Side-chain edits in an antibody Fv against MecI

An arginine projects from a helix of the methicillin resistance regulatory protein MecI, from Bacteroidota, into the loops of an antibody Fv. Around it lie aromatic side chains, helical glutamates and a lysine-bearing turn, which together make up the site considered here. All structures and binding outcomes below are computer predictions, not measurements.

MecI target: MYLCAINISCMEKLTAKEEEVLGLFWKKGPLYVREIVELYEDPKPHFNTISTIVRALEEKGYVGHTPKGKSYQYYAIVAEEDMGKKSLSSIVGRYFKNSYLRVVSSLVEDGNIPVEDLRKLLDEVEKSHNNKTD

Starting Fv: VH: QITLKESGPTLVKPTQTLTLTCSFSGFSLETDEVSVGWIRQPPGKALEWLALIMFWGMKRHTTSLKTRLTISKDTSKNQVVLTMTNMDPVDTATYYCARDGELGSEDSYVFDIWGQGTTVTVSS VL: ELVLTQPPSVSAAPGQKVTISCSGSSSDFAQLDVSWYQQLPGTAPKLLIYDNDERASGIPDRFSGSKSGTSATLGITGLQTGDEADYYCGTTDHFGTAVVFGGGTELTVL

Predicted starting complex, target first:
Amino acid sequence: MYLCAINISCMEKLTAKEEEVLGLFWKKGPLYVREIVELYEDPKPHFNTISTIVRALEEKGYVGHTPKGKSYQYYAIVAEEDMGKKSLSSIVGRYFKNSYLRVVSSLVEDGNIPVEDLRKLLDEVEKSHNNKTD
Amino acid sequence: QITLKESGPTLVKPTQTLTLTCSFSGFSLETDEVSVGWIRQPPGKALEWLALIMFWGMKRHTTSLKTRLTISKDTSKNQVVLTMTNMDPVDTATYYCARDGELGSEDSYVFDIWGQGTTVTVSS
Amino acid sequence: ELVLTQPPSVSAAPGQKVTISCSGSSSDFAQLDVSWYQQLPGTAPKLLIYDNDERASGIPDRFSGSKSGTSATLGITGLQTGDEADYYCGTTDHFGTAVVFGGGTELTVL
Repeated sequence: MYLCAINISCMEKLTAKEEEVLGLFWKKGPLYVREIVELYEDPKPHFNTISTIVRALEEKGYVGHTPKGKSYQYYAIVAEEDMGKKSLSSIVGRYFKNSYLRVVSSLVEDGNIPVEDLRKLLDEVEKSHNNKTD
Repeated sequence: QITLKESGPTLVKPTQTLTLTCSFSGFSLETDEVSVGWIRQPPGKALEWLALIMFWGMKRHTTSLKTRLTISKDTSKNQVVLTMTNMDPVDTATYYCARDGELGSEDSYVFDIWGQGTTVTVSS
Repeated sequence: ELVLTQPPSVSAAPGQKVTISCSGSSSDFAQLDVSWYQQLPGTAPKLLIYDNDERASGIPDRFSGSKSGTSATLGITGLQTGDEADYYCGTTDHFGTAVVFGGGTELTVL
């Protein structure tokens, strides 16, 4: 609940298997449970195992469905981009004391972000800011 | 009334390809969300499931015959087609098509309506 | 790999009760739903029971189904000579990739 005060929608946390299955919807679009089972390498999961995971995702608000005969075609409600933002916010909160500047500093120090790229970004932000302050 | 009817050759020579057609009346492959399967029965022997096509186009084939079987549907003709390559005398059987309709759970195939069957003899 | 095993034949007198068993070769069968089909001589199979114990439309209540553990059972009471047929159990595997039928049971009404 405290993470909700950072102005990010508080959706229930996913298990590793739930995240994996949600990612299949982002990659493939709408799917039936039988199609999800087929996407796995051998040994394939049981239908009921996948169905349980998909229903948990639906209960948590990450996927929806369209009825199709006696089957359900499921689809992602939550976009991959939004999950990326939520995951980043969680890491920043947990390991960087809610400081995005600490994250950037660490990445620059380790060579993952070249200083020149930061300069370009800062120049673009300053250009945009100057246009709006008038 | 819903009916299914198998059609195709009744006599096929060894090595030839068998093509069977299942024609439907009383429901529509285009608008009704049902699946269709093929089952065969050699004379005096048990039922053997061969293949199934789901209404969204996903296909299933019995593992032992997967390389010999093709199943497809033609929604404009309201038909499902089974093709079986390299026929052999042991493939002599009555071939049925059957509907997996609304009965049962999502994770089951329940054949609620069957065609009358067509007998195919494989002989030189 | 799932195999359904049925007795090859059963028999009973008119008016009696008979049961036909269907055993799965895998413990996973306990989680699967069973259907039962009747095949009268010279005819196509006909659905009797689905979801272990649900009768199909038009099937009289003297036909019943049950399932316990890795064994499913078709029960027929008040046997009639018209019940002489082959009976098959069927199921869908855990992966939704195959339909499996039992070997069939020939019912004779003496």

Antibody residues carry the prefix HC (heavy chain) or LC (light chain), and residues without a prefix belong to MecI. Numbering runs sequentially along each chain and follows no antibody scheme. Each mutant is made from, and compared with, the reference: the best design so far, initially the starting Fv.

1. HC Y109W enlarges a CDR-H3 tyrosine that lies against R34 and hydrogen bonds to it. What this edit produces is weaker predicted binding. The mutant cannot be placed reliably on MecI, so its contacts are unknown. The indole may be too bulky for the space beside R34, and it also lacks the tyrosine hydroxyl. The reference is unchanged.

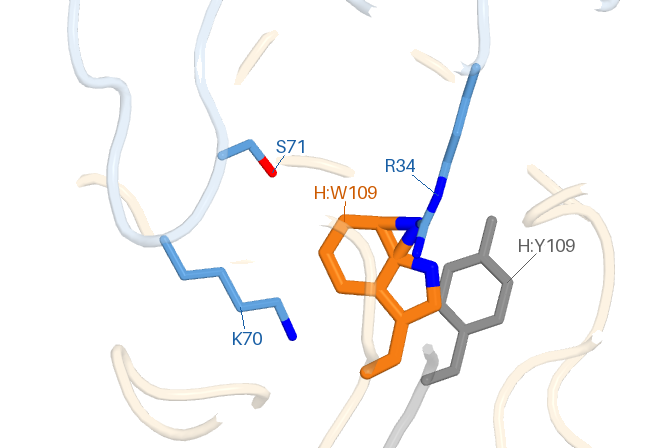
HC Y109W is shown with the old side chain in gray, the new one in orange, and MecI R34, K70 and S71 in blue. Throughout, dashed lines are the polar contacts of just the one model drawn; a bond that most other predictions lack is treated as absent in the text.

2. HC F55D puts a carboxylate in place of a CDR-H2 ring that rests on Y32 and K68. The resulting complex is predicted to be looser than with the reference. No dependable binding geometry emerges. Although an acid might seem a suitable partner for K68, the position probably needs a broad nonpolar face against the tyrosine ring and the lysine's methylene groups. HC F55 stays.

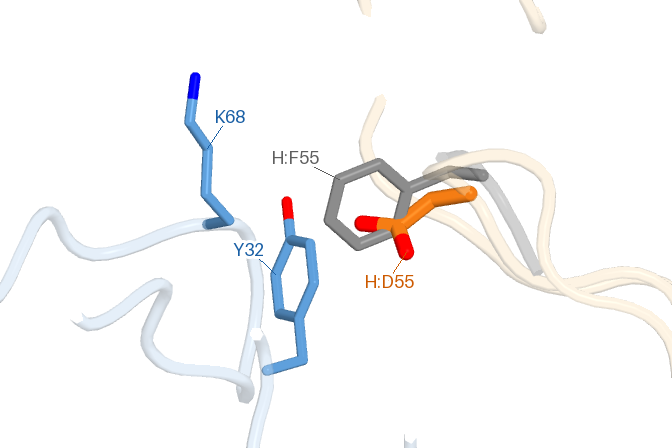
HC F55D is overlaid on the earlier design's pose beside MecI Y32 and K68.

3. HC S35D adds a negative charge in CDR-H1, where the serine makes no consistent contact with MecI. Against the target, this mutant is predicted to perform better than the reference. The aspartate only grazes R34, so the benefit plausibly comes from electrostatic attraction to the arginine more than from packing. HC S35D is carried forward in the new reference.

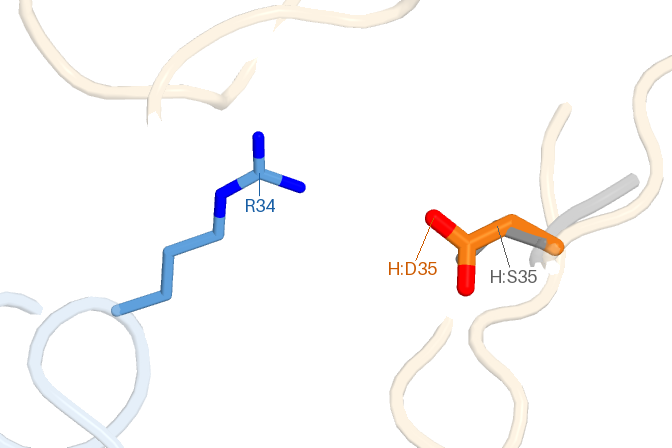
HC S35D is shown with MecI R34.

4. HC G101Q gives a side chain to a CDR-H3 glycine in marginal contact with K70. The edit produces much weaker predicted binding, and the model settles on no trustworthy complex. Glycine fits tight spaces and adopts backbone angles unfavorable to other residues, and either property could matter in this loop. The glycine is retained.

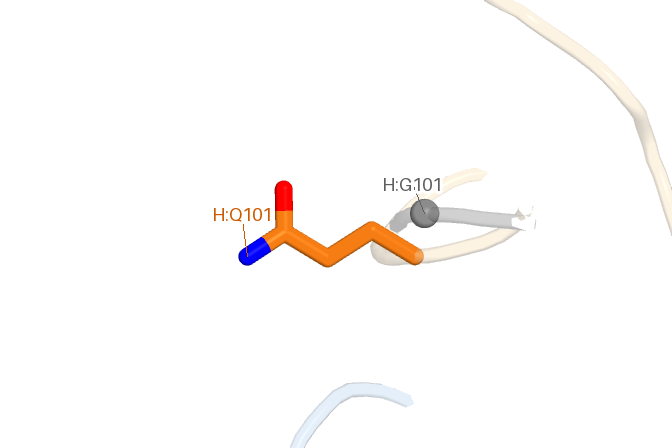
HC G101Q is shown with no MecI residue near enough to be drawn.

5. HC E33K reverses a charge in CDR-H1. In the reference, the glutamate lies along K68, forms a salt bridge with it and hydrogen bonds to the G69 backbone. The mutant complex is expected to be far looser, and its geometry is uncertain. A lysine would presumably repel K68, and it cannot accept a hydrogen bond from the backbone. The edit is dropped.

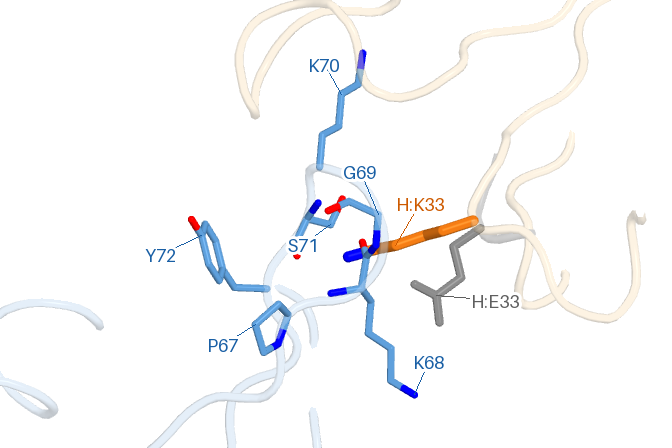
HC E33K is overlaid on the earlier design's pose beside MecI residues P67 through Y72.

6. LC F95T replaces a CDR-L3 phenylalanine, which sits against P45 and H46, with a small, branched, polar residue. This mutant is predicted to perform far better than the reference. The threonine fits against V37 and K44, and the backbone of neighboring LC G96 gains a hydrogen bond to R34, although HC E33 loses its salt bridge with K68. The smaller side chain may let the loop settle closer to the target helix. This mutant becomes the reference.

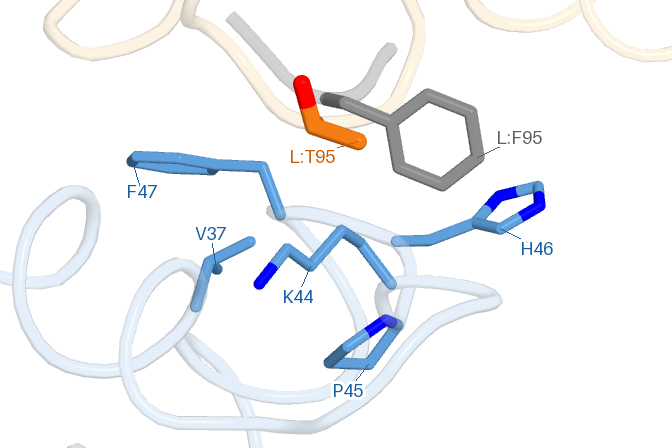
LC F95T is shown with MecI V37, K44, P45, H46 and F47.

7. HC S108R introduces a long cation at a CDR-H3 serine whose backbone hydrogen bonds to K70. What it produces in the model is weaker binding. The backbone bond survives, and HC D35 gains a salt bridge with R34, but HC E106 loses a hydrogen bond to the Y72 backbone. Extra bulk and positive charge near R34 and K70 are plausibly unwelcome. The serine remains.

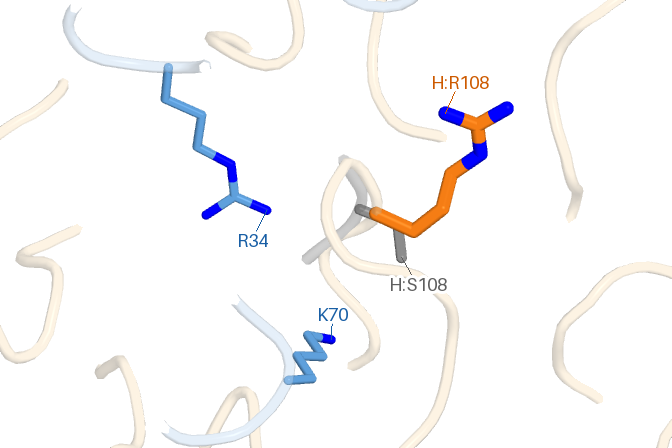
HC S108R is shown with MecI R34 and K70.

8. HC E106D and HC Y109A together shorten two CDR-H3 side chains. The glutamate contacts F47 and S71, bonds to the Y72 backbone, and uses its own backbone to bond to R34; the tyrosine packs and hydrogen bonds against R34. The complex bearing both edits is predicted to be tighter than with the reference. HC D106 keeps the packing and the backbone bond to R34, gives up the Y72 bond, and adds a salt bridge with R34 and a hydrogen bond to S71. HC A109 merely brushes K70. Elsewhere, salt bridges form from HC E33 to K68 and from HC D35 to R34, and LC H94 bonds to the K44 backbone, while HC R60 eases away from E38 and LC G96 loses its bond to R34. Removing the ring may give the aspartates access to the arginine, but neither edit can be credited alone. Both enter the reference.

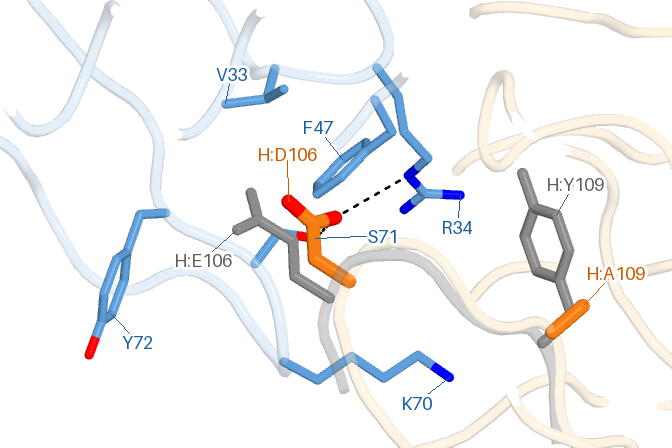
HC E106D and HC Y109A are shown with MecI V33, R34, F47, K70, S71 and Y72.

9. HC W56I substitutes a branched aliphatic residue for a CDR-H2 tryptophan that spans Y32, R34 and E35. Against MecI, the mutant is computed to perform far worse than the reference. Isoleucine still reaches Y32 and E35 but no longer packs against R34. HC D106 also loses its salt bridge and backbone bond to R34 and its hydrogen bond to S71. The broad indole may therefore hold the arginine where CDR-H3 can engage it. The tryptophan is kept.

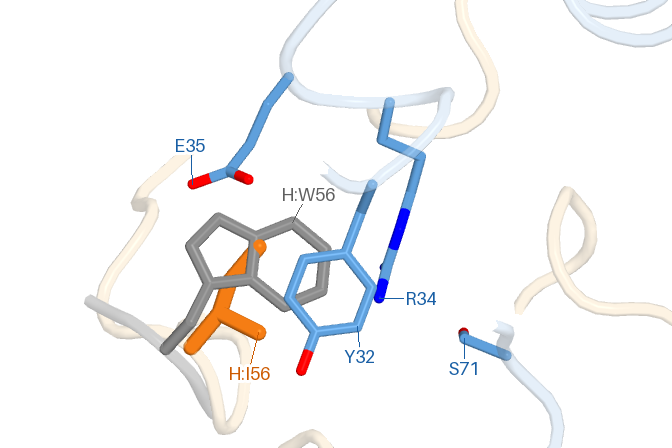
HC W56I is shown with MecI Y32, R34, E35 and S71.

10. HC S108D places an acid at the CDR-H3 serine that meets K70 through its main chain. The edit leaves predicted binding essentially unaltered. Aspartate makes the same backbone hydrogen bond and adds no salt bridge. Taken with the arginine mutant, this suggests that the position accepts a small neutral or acidic side chain but gains little from the charge. The reference stands.

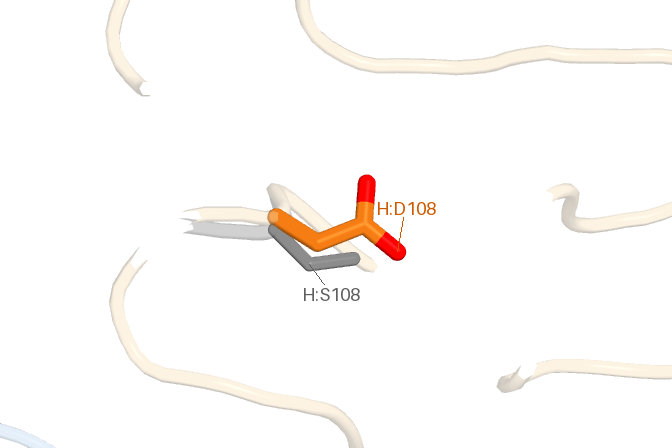
HC S108D is shown with no MecI residue close enough to appear.

11. HC E33W exchanges the CDR-H1 glutamate, paired with K68 and bonded to the G69 backbone, for a large aromatic residue. The modelled complex is far looser than with the reference, and no reliable arrangement is found. Since neutral tryptophan also fares badly, repulsion alone is unlikely to explain the lysine result. The carboxylate's own interactions appear important, and HC E33 is retained.

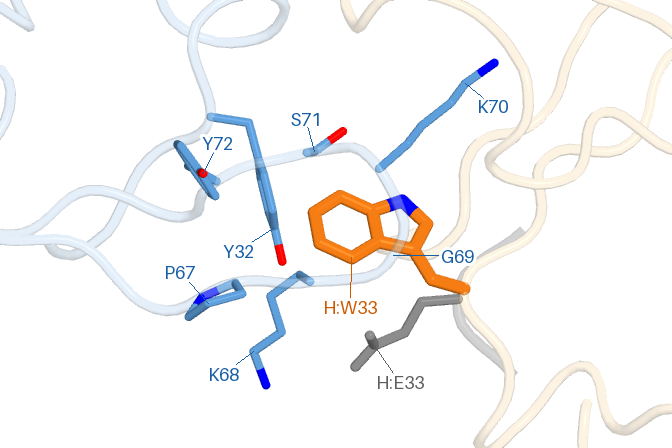
HC W33, from the edit HC E33W, is overlaid on the earlier design's pose with MecI Y32 and P67 through Y72.

12. HC R60H alters a CDR-H2 arginine that forms a salt bridge with E38 in the starting Fv but only skims it in the reference. This mutant is predicted to perform worse. Histidine does pack against E38, yet LC H94 loses its bond to the K44 backbone and LC T95 its contact with V37. Reduced positive charge near E38 may contribute, although the local contacts do not explain the light-chain losses. The arginine stays.

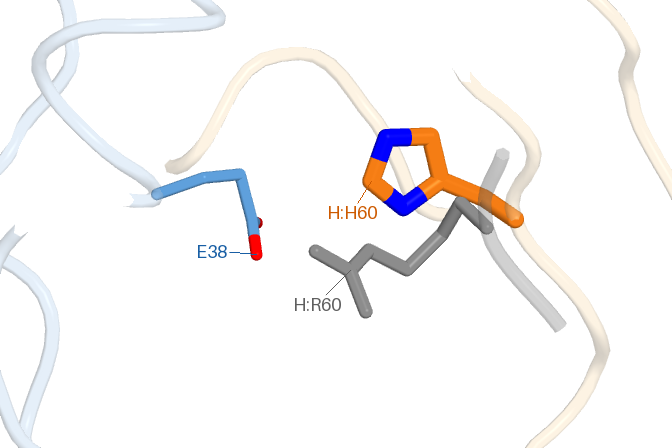
HC R60H is shown with MecI E38.

13. HC W56V is combined with LC Q31S. The CDR-H2 tryptophan covers Y32, R34 and E35, whereas the CDR-L1 glutamine makes only glancing contact with H46 and N48. What the pair produces is much weaker predicted binding, with no credible placement on MecI. Loss of the indole is the likelier cause, given the isoleucine mutant, but the light-chain edit is not tested separately. Neither is kept.

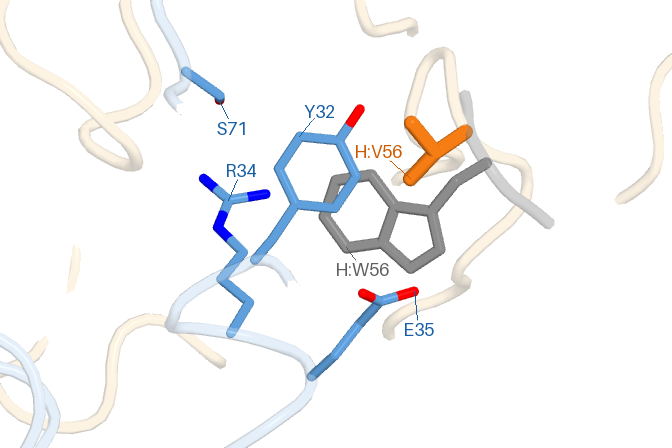
HC W56V is shown with MecI Y32, R34, E35 and S71.

14. HC D106E and LC T95S lengthen the CDR-H3 aspartate that engages R34, F47 and S71, and trim the CDR-L3 threonine that rests on V37 and K44. The complex is predicted to be about as tight as with the reference. HC E106 keeps the packing and the backbone bond to R34 but lacks the salt bridge and the S71 hydrogen bond. LC S95 lightly contacts R34, V37, P45 and F47, and the HC S105 backbone gains a bond to K70. That bond may offset the losses, or the aspartate's extra interactions may be dispensable. The reference is unchanged.

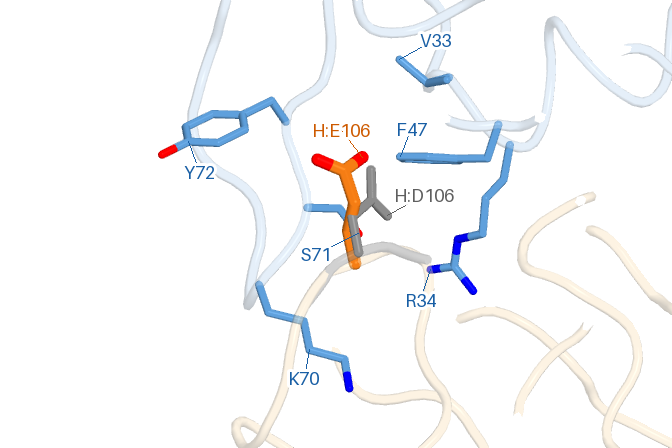
HC D106E is shown with MecI V33, R34, F47, K70, S71 and Y72.

The best design overall is mutant 8, which carries HC S35D, HC E106D, HC Y109A and LC F95T. It is predicted to bind far better than the starting Fv, and its interface is modelled with confidence.

Final Fv: VH: QITLKESGPTLVKPTQTLTLTCSFSGFSLETDEVDVGWIRQPPGKALEWLALIMFWGMKRHTTSLKTRLTISKDTSKNQVVLTMTNMDPVDTATYYCARDGELGSDDSAVFDIWGQGTTVTVSS VL: ELVLTQPPSVSAAPGQKVTISCSGSSSDFAQLDVSWYQQLPGTAPKLLIYDNDERASGIPDRFSGSKSGTSATLGITGLQTGDEADYYCGTTDHTGTAVVFGGGTELTVL

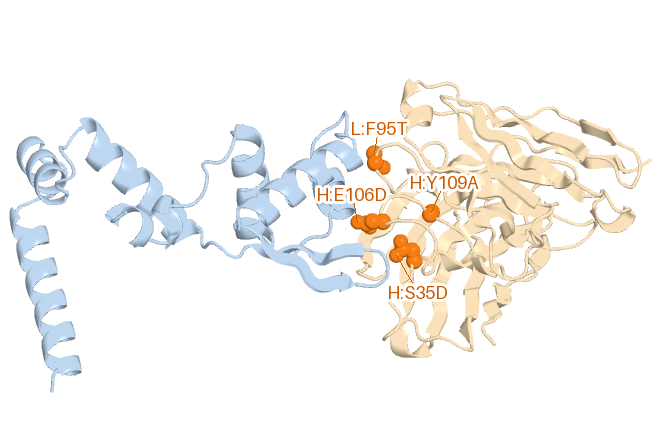
The whole final complex is shown with MecI in pale blue, the Fv in pale orange, and side chains that differ from the start as orange spheres.

The predictions favor a binder that surrounds R34 with acids and nonpolar surface. HC D35 and HC D106 supply the charge, while HC M54, HC W56, HC M58 and LC T97 pack against the arginine. Glutamate at HC 106 also serves, at least alongside LC S95. Aromatic rings are preferred at HC 55 and HC 56, where they cover Y32 and its neighbors.

At the lysine-bearing turn, the favored design pairs HC E33 with K68 and HC D100 with K70, and the backbones of HC L103 and HC S108 also bond to K70. HC D107 rests on F47, and LC H94 engages K44, H46 and F47. Small residues suit the surrounding positions: glycine at HC 101, serine or aspartate at HC 108, alanine at HC 109 (introduced only together with HC E106D), and threonine at LC 95.

The predictions disfavor replacing the HC E33 carboxylate with a basic or aromatic group, removing the CDR-H2 rings, and exchanging HC R60 for histidine. They also argue against added bulk at HC 101 or HC 109, and against a long cation at HC 108, where the target is already positively charged.